The target was a DUF2442 domain-containing protein from Desulfosporosinus.

Target sequence: MLFDVIEVEPLNNYKILITFENSEKKIFDVSTLINSRPRWQELKNIELFNTVKVWEGTVRWIDGQDICPKWLYDEGENYEV

Starting antibody Fv, with heavy (H:) and light (L:) chains numbered sequentially and target residues left unprefixed: VH: EVQLQQSGAELVKPGASVKLSCKASGYNFYYFPMYWVKQRPGQGPEWIGEINPYRGTAKFNEKFKSKATLTVDKSSSTAYIQLSSLTSEDSAVYYCSSDAVLVKRGEFFQYWGQGTTLTVSS VL: DVVMTQTPKFLLVSAGDRVTITCKASQSVNGWVAWYQQKPGQSPKLLIYYGSKRATGVPDRFTGSGYGTDFTFTISAVQAEDLAVYFCQQQRSDPWTFGGGTKLEIK

Predicted starting complex, target first:
């Protein structure tokens, strides 16, 4: 079952706190994407990293960078479960 | 306080072009998209598109892709919509809108300009 | 495009009445429906986001519900200042689309 992301909060060290529609919370480490992809490298700038928002059931940054919601769910670390 | 101040009403002839403005204040214009919305009398609004002020790049509803051009002036924190080849179908109120500080939990279109009335009349 | 079919188009009610407005999406939009109030001569104001969540500062008499295709907006006890056009919007599928609106008038 795939759940939409309904809240996101940027954390220190290029991590994001994600709330899914089923109330589960997970922490996802974005640093791998930031370090490995050209369009993602600009997110090393913390002001740009902090532009993350919910968008159409996942997360998106100002320049359109997004992450598959299945990846967020499967690879995210459980938070306060 | 977030404010979006739009330019005044326009009366134009068919076939002309017009450029409408939206000046933003009270937040960092550079980091938040600006949305544009068309509303004809007695009808629901239509989303025209958005512009990323960081890159100056626009994304459009396909219905408006050949009608509208979106630009920004970063130094004045102002967004623009240019409408071309005007017809009576373009007569509407045009709004700019921003979700500046509240999008982390899905509160989109939280801030709206006052609207600019465009009348296309021969 | 997702078509948002909003009913009714017009309501005339008395103060204190319960108002119910519906929007039906042509395909599932999960919970991603927002509701707006537009008073005469004013720009829209966000009331409800993600189907049922009240925006900051919005009174309790405004509620929303729904998931998938069928969404309901309710004013539990209408007040004179609620005279406005109300419309829904889906925010799940690009382009984001609005309902046609419901004009609410108070006797």
């Amino acid at each position: 079952m795939l759940f939409d992301v309904i809240e996101v909060e940027p954390l220190n060290n290029y991590k994001i706190l994600i709330t899914f529609e089923n109330s589960e919370k997970k922490i996802f480490d974005v640093s791998t994407l930031i370090n490995s992809r050209p369009r993602w490298q600009e997110l090393k700038n913390i002001e740009l990293f902090n532009t993350v928002k919910v968008w159409e059931g996942t997360v998106r940054w100002i320049d359109g960078q997004d992450i598959c919601p299945k990846w967020l769910y499967d690879e995210g670390e459980n938070y306060e479960v | 306080e977030v404010q979006l101040q739009q330019s005044g009403a326009e009366l134009v002839k068919p076939g002309a072009s017009v450029k409408l403005s939206c000046k933003a204040s009270g937040y960092n214009f550079y980091y938040f998209p600006m949305y544009w919305v068309k509303q004809r009398p007695g009808q629901g609004p239509e989303w025209i598109g958005e512009i990323n002020p960081y890159r100056g790049t626009a994304k459009f509803n396909e219905k408006f892709k050949s009608k509208a051009t979106l630009t920004v002036d970063k130094s004045s924190s102002t967004a623009y919509i240019q409408l071309s080849s005007l017809t009576s179908e373009d007569s509407a109120v045009y709004y700019c809108s921003s979700d500046a500080v509240l999008v982390k939990r899905g509160e989109f279109f939280q801030y709206w300009g006052q609207g600019t009335t465009l009348t296309v009349s021969s | 495009d997702v078509v948002m079919t909003q009913t009714p188009k017009f309501l005339l009610v008395s103060a204190g009445d319960r108002v119910t407005i519906t929007c039906k999406a042509s395909q599932s939009v999960n919970g991603w429906v927002a509701w707006y109030q537009q008073k005469p001569g004013q720009s829209p104001k966000l009331l409800i986001y993600y189907g049922s969540k009240r925006a900051t500062g919005v009174p309790d008499r405004f509620t929303g519900s729904g998931y998938g295709t069928d969404f309901t907006f309710t004013i539990s006890a209408v007040q004179a200042e609620d005279l406005a056009v109300y419309f829904c919007q889906q925010q799940r599928s690009d382009p984001w689309t609005f309902g046609g609106g419901t004009k609410l008038e108070i006797k």

All structures and binding outcomes here were predicted, with no affinity measurements behind them.

## Round 1

The starting design, which served as the first template, received H:Y54W and L:W96F. In CDR-H2, H:Y54 lay against L48, while L:W96 in CDR-L3 packed against W55 and E56 and hydrogen-bonded to E56. Predicted binding was far weaker, and the template was kept. The variant could not be placed reliably. Phenylalanine lacks the indole hydrogen-bond donor, but either mutation could have been responsible.

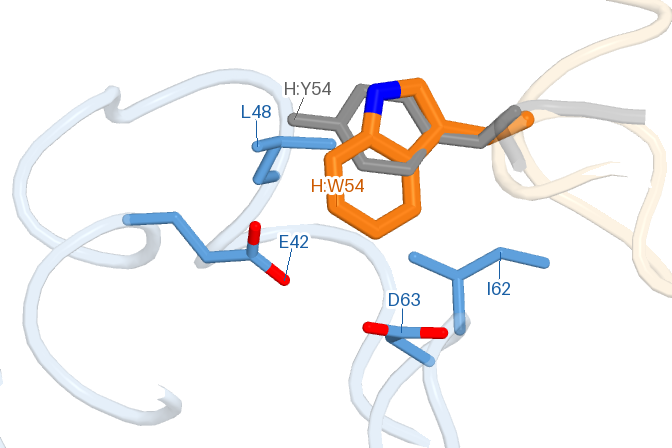
H:Y54W overlaid on the template's pose near L48, I62 and D63, with the old side chain gray, the new one orange and target residues blue. Here and below, any dashes link polar atoms that lie close in one sampled model; the description keeps to bonds found in a majority of the models.

## Round 2

H:Y54W was next paired with H:Y31E, which replaced a CDR-H1 ring resting on E47, L48 and T51. The pair gave much weaker predicted binding and was discarded. No dependable pose emerged. A carboxylate might be repelled by E47 and would cover L48 poorly, although its effect was inseparable from that of H:Y54W.

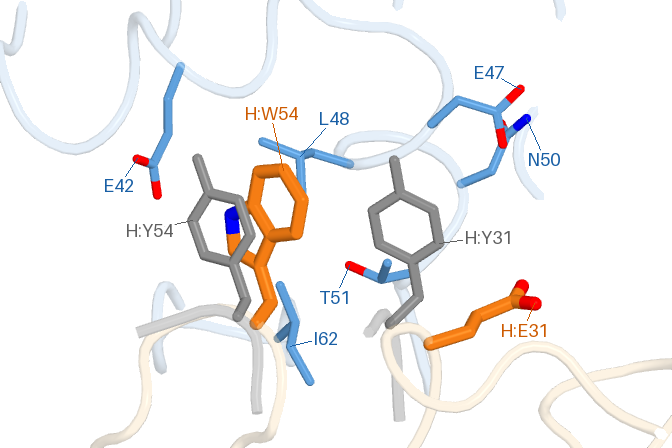
H:Y31E and H:Y54W overlaid on the template's pose near E47, L48 and T51.

## Round 3

L:D94L changed a CDR-L3 residue whose backbone hydrogen-bonded to E56. Predicted binding weakened, so the aspartate stayed. Leucine only grazed W55 and E56. Although H:E50 gained packing against W55, E56 lost its hydrogen bonds to L:94 and L:W96 and its packing with L:R92. A larger nonpolar side chain probably disturbed this polar network.

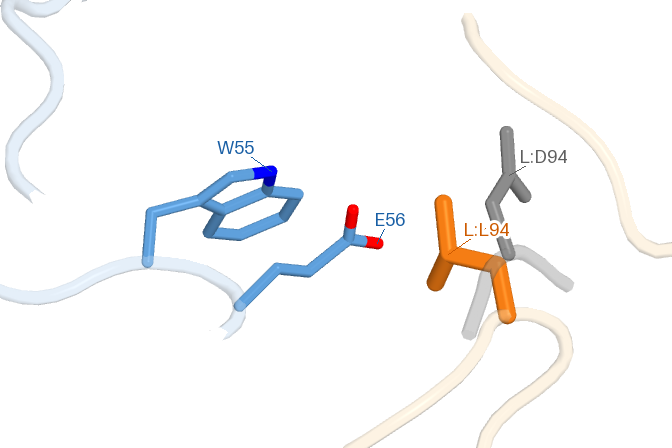
L:D94L beside W55 and E56.

## Round 4

H:Y54W, at the L48 contact, was combined with L:Y50P. In CDR-L2, L:Y50 packed against I6 and hydrogen-bonded to E21. Binding was predicted to be far weaker, and neither mutation was retained. H:W54 still met L48 and H:F108 gained contact with K53, but L:P50 made no lasting contact. Losing the tyrosine was a plausible cause, though H:Y54W, never tested alone, had now appeared in three much weaker variants.

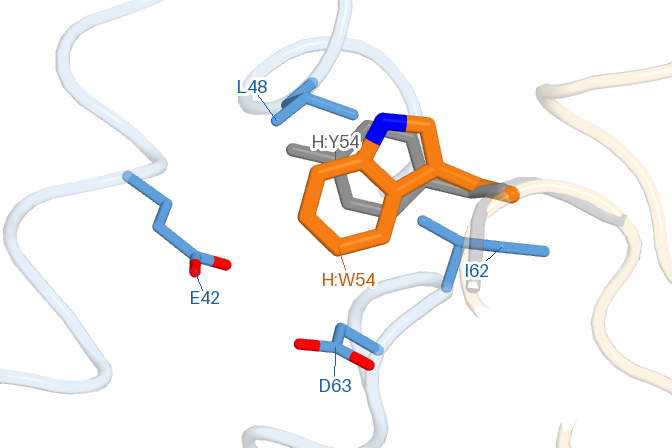
H:Y54W among E42, L48, I62 and D63.

## Round 5

H:F32P and L:K53G replaced a CDR-H1 residue that brushed I62 and a CDR-L2 residue that brushed I6. A large drop in predicted binding left the template unchanged. The variant's position was uncertain, and such faint contacts hardly explained the loss. Proline restricts a backbone and glycine loosens it, so either might have reshaped its loop.

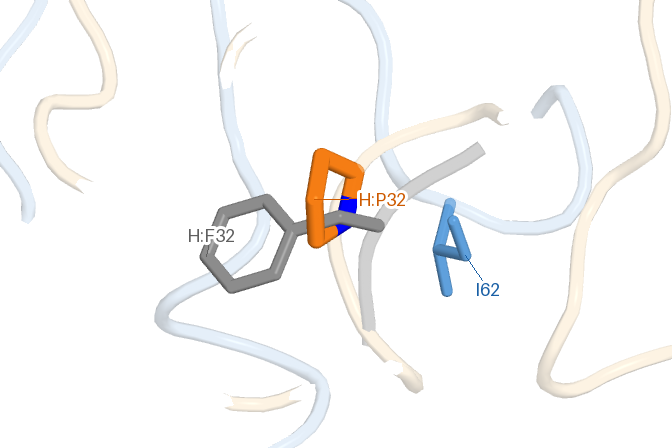
H:F32P overlaid on the template's pose beside I62.

## Round 6

H:K104P altered CDR-H3, where the lysine packed against P10 and formed a backbone-to-backbone hydrogen bond with V8. This mutation alone made predicted binding much weaker and was dropped. No reliable complex was obtained. Proline lacks both an amide hydrogen and lysine's reach, and its rigidity may have prevented the loop from fitting against the target strand.

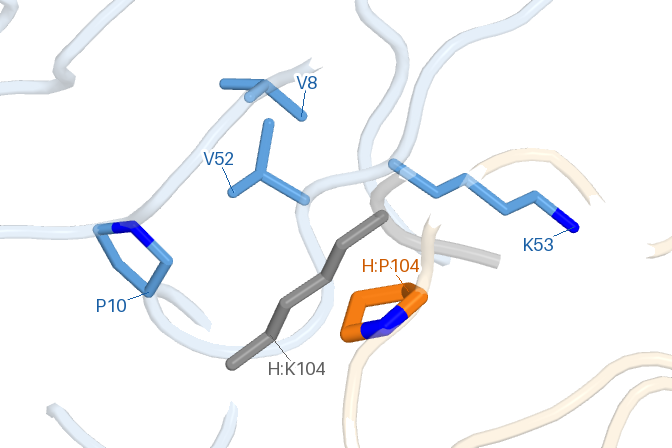
H:K104P overlaid on the template's pose near V8, P10, V52 and K53.

## Round 7

H:K104V and L:W96Y revisited the lysine contacting V8 and P10 and the tryptophan contacting W55 and E56. Predicted binding was again far weaker, and the template stood. The binding mode was unresolved. Valine keeps the amide hydrogen, so H:104 may have needed a long, flexible or positive side chain. Alternatively, tyrosine may have been a poor substitute for the indole at L:96.

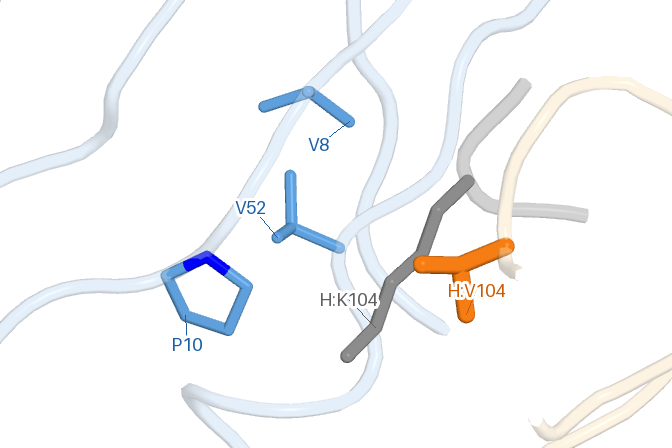
H:K104V overlaid on the template's pose near V8, P10 and V52.

## Round 8

L:Y50M replaced the tyrosine touching I6 and E21, and L:S93N replaced a CDR-L3 serine that skimmed E56. The variant was set aside with weaker predicted binding. Methionine preserved the I6 packing but not the E21 hydrogen bond, while asparagine remained marginal at E56. CDR-H3 also rearranged: H:R105 left E7 for V8, P10 and the N50 backbone, H:V103 left K53, and H:K104 lost its bond to V8. The missing tyrosine hydroxyl was one likely cost, though it was not isolated.

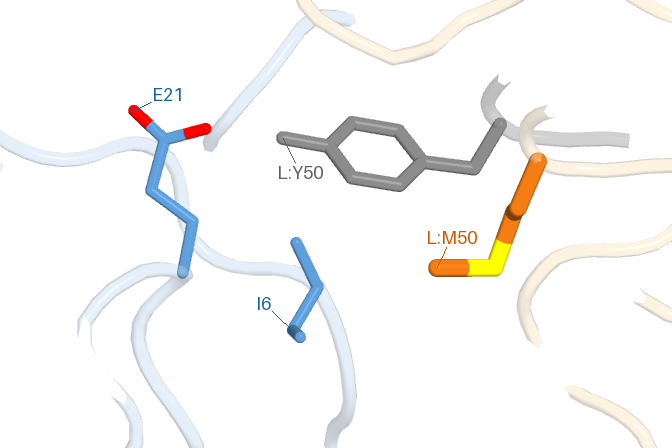
L:Y50M beside I6 and E21.

## Round 9

H:F32H changed the ring brushing I62, and H:E107P changed a CDR-H3 residue with no persistent target contact. Predicted binding was stronger, and this variant became the template. H:H32 hydrogen-bonded to K53, while H:P107 made no lasting contact. H:K104 gained packing and a salt bridge with E9, and H:Y54 packed against D63, although packing of H:F108 on V54 and L:W96 on E56 was lost. Neutral histidine can accept a hydrogen bond from lysine, whereas proline may have stiffened the loop and removed a charge unsuited to an acidic target. Neither could be credited alone.

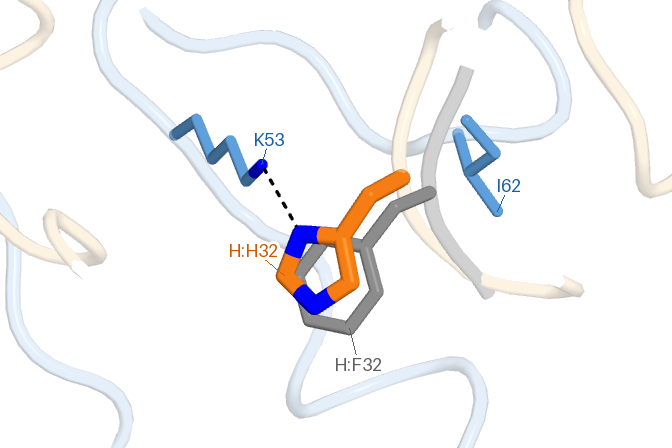
H:F32H near K53 and I62.

## Round 10

The new template received H:R105L and L:D94N. H:R105 packed against E7 and formed a salt bridge with it, while L:D94 bonded to E56 through its backbone despite their like charges. Predicted binding was essentially unchanged, and the mutations were not adopted. H:L105 kept the E7 packing and L:N94 the backbone bond; L:N30 gained a hydrogen bond to E21, and L:W96 packed against E56 again. Relief of repulsion may have offset the lost salt bridge, or both may have mattered little.

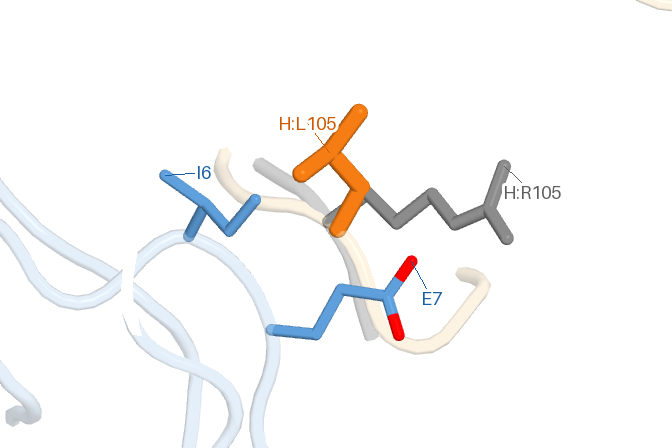
H:R105L near I6 and E7.

## Round 11

H:F108V shortened a CDR-H3 residue that had originally packed against V54 and W55 but had no consistent contact in this template. The prediction was for far weaker binding, so phenylalanine remained. The complex could not be modelled with confidence. Direct contacts offered no explanation, but the ring may have supported the loop in a way that valine could not.

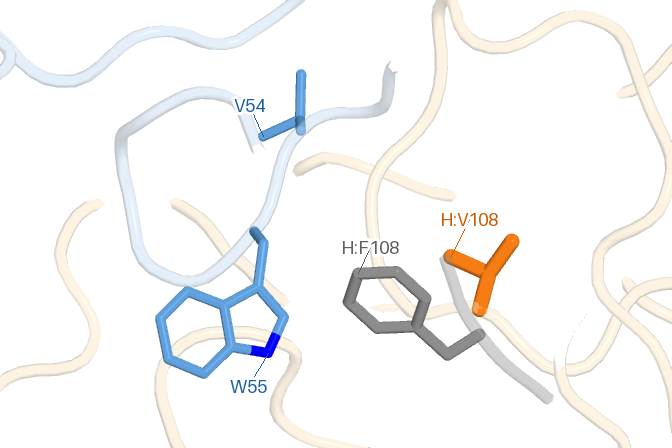
H:F108V overlaid on the template's pose near V54 and W55.

## Round 12

H:F108Y added a hydroxyl to the same noncontacting ring. With stronger predicted binding, it was carried forward as the template. The tyrosine made no stable target contact either, but H:R105 gained packing against V8 and P10 and a hydrogen bond to the N50 backbone. H:K104 released V8 and E9, so those contacts were evidently dispensable. The benefit probably came indirectly through loop shape, although the similar H:R105 shift in round 8 had accompanied weaker predicted binding.

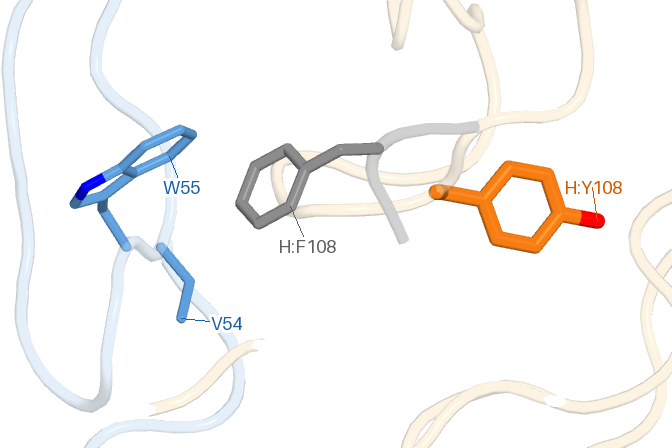
H:F108Y near V54 and W55.

## Round 13

H:L102T replaced another CDR-H3 residue that lacked a sustained target contact. Predicted binding came out weaker, and leucine was retained. Threonine did not engage the target either. H:Y35 lost its packing against W55, and L:D94 no longer lay close to the charge of E56. The larger hydrophobic leucine may have buttressed the surrounding binding surface.

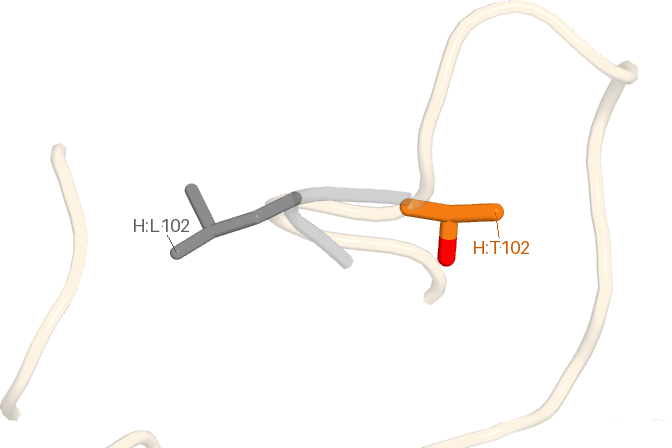
H:L102T, with no target residue near enough to be drawn.

## Round 14

L:G51A added a methyl group at a CDR-L2 position with no regular target contact. It made little difference to predicted binding, and the template was kept. Alanine formed no lasting contact and the interface was unaltered, suggesting room for a small side chain but no benefit from it.

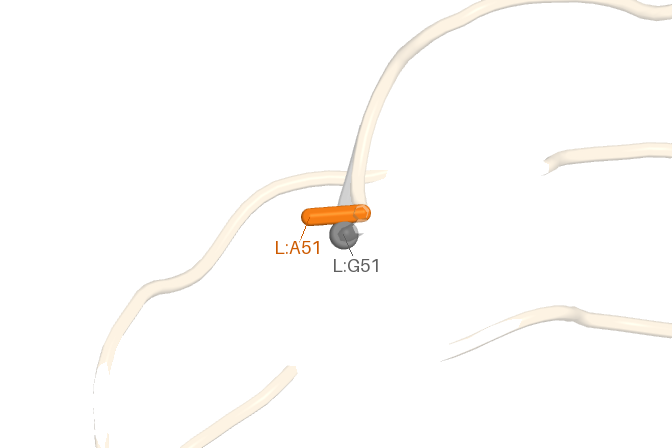
L:G51A, with no target residue within drawing range.

## Round 15

H:H32W replaced the histidine hydrogen-bonded to K53. Weaker binding was predicted, so histidine stayed. Tryptophan packed against T51 and K53 without the hydrogen bond, and the like-charge approach of L:D94 to E56 disappeared. Since neither tryptophan nor phenylalanine offers an acceptor nitrogen, this supported the inference that polar recognition of K53 mattered more than ring size.

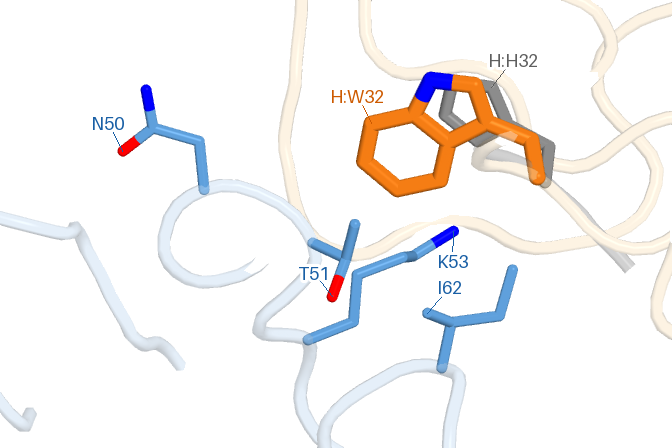
H:H32W among N50, T51, K53 and I62.

## The final design and the target's preferences

The best design came from round 12 and carried H:F32H, H:E107P and H:F108Y. Its predicted binding was stronger than that of the starting antibody, and its interface was modelled with moderate confidence.

Final sequence: VH: EVQLQQSGAELVKPGASVKLSCKASGYNFYYHPMYWVKQRPGQGPEWIGEINPYRGTAKFNEKFKSKATLTVDKSSSTAYIQLSSLTSEDSAVYYCSSDAVLVKRGPYFQYWGQGTTLTVSS VL: DVVMTQTPKFLLVSAGDRVTITCKASQSVNGWVAWYQQKPGQSPKLLIYYGSKRATGVPDRFTGSGYGTDFTFTISAVQAEDLAVYFCQQQRSDPWTFGGGTKLEIK

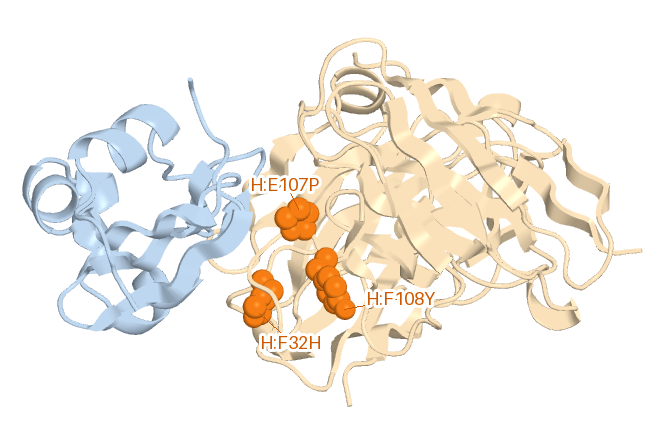
The final complex, with the target pale blue, the binder pale orange and side chains differing from the start shown as orange spheres.

The predictions favored aromatic residues that covered nonpolar patches, often while bonding to nearby acids. H:Y31 and H:Y54 covered L48, L:W32 and L:Y50 covered I6, and H:Y35 and L:W96 met W55. L:Y50 and L:Y67 also hydrogen-bonded to E21, L:W32 to D4, and L:W96 to E56. Charge pairing completed the modelled interface, though much of it went untested: H:R55 with E42 and D63, L:R92 with D4, H:E50 with R60, and H:D99 with K53. K53 also appeared to prefer a compact hydrogen-bond acceptor at H:32.

In CDR-H3, the predictions favored leucine at H:102, lysine at H:104 and an aromatic ring, preferably tyrosine, at H:108. In this setting H:R105 reached V8, P10 and K53 and bonded to the backbones of N50, V52 and V54. Single mutations argued against proline at H:104, valine at H:108, threonine at H:102, tryptophan at H:32 and leucine at L:94. Paired mutations gave less certain grounds for avoiding H:Y54W, H:Y31E, H:F32P, H:K104V, L:K53G and replacements of L:Y50 or L:W96.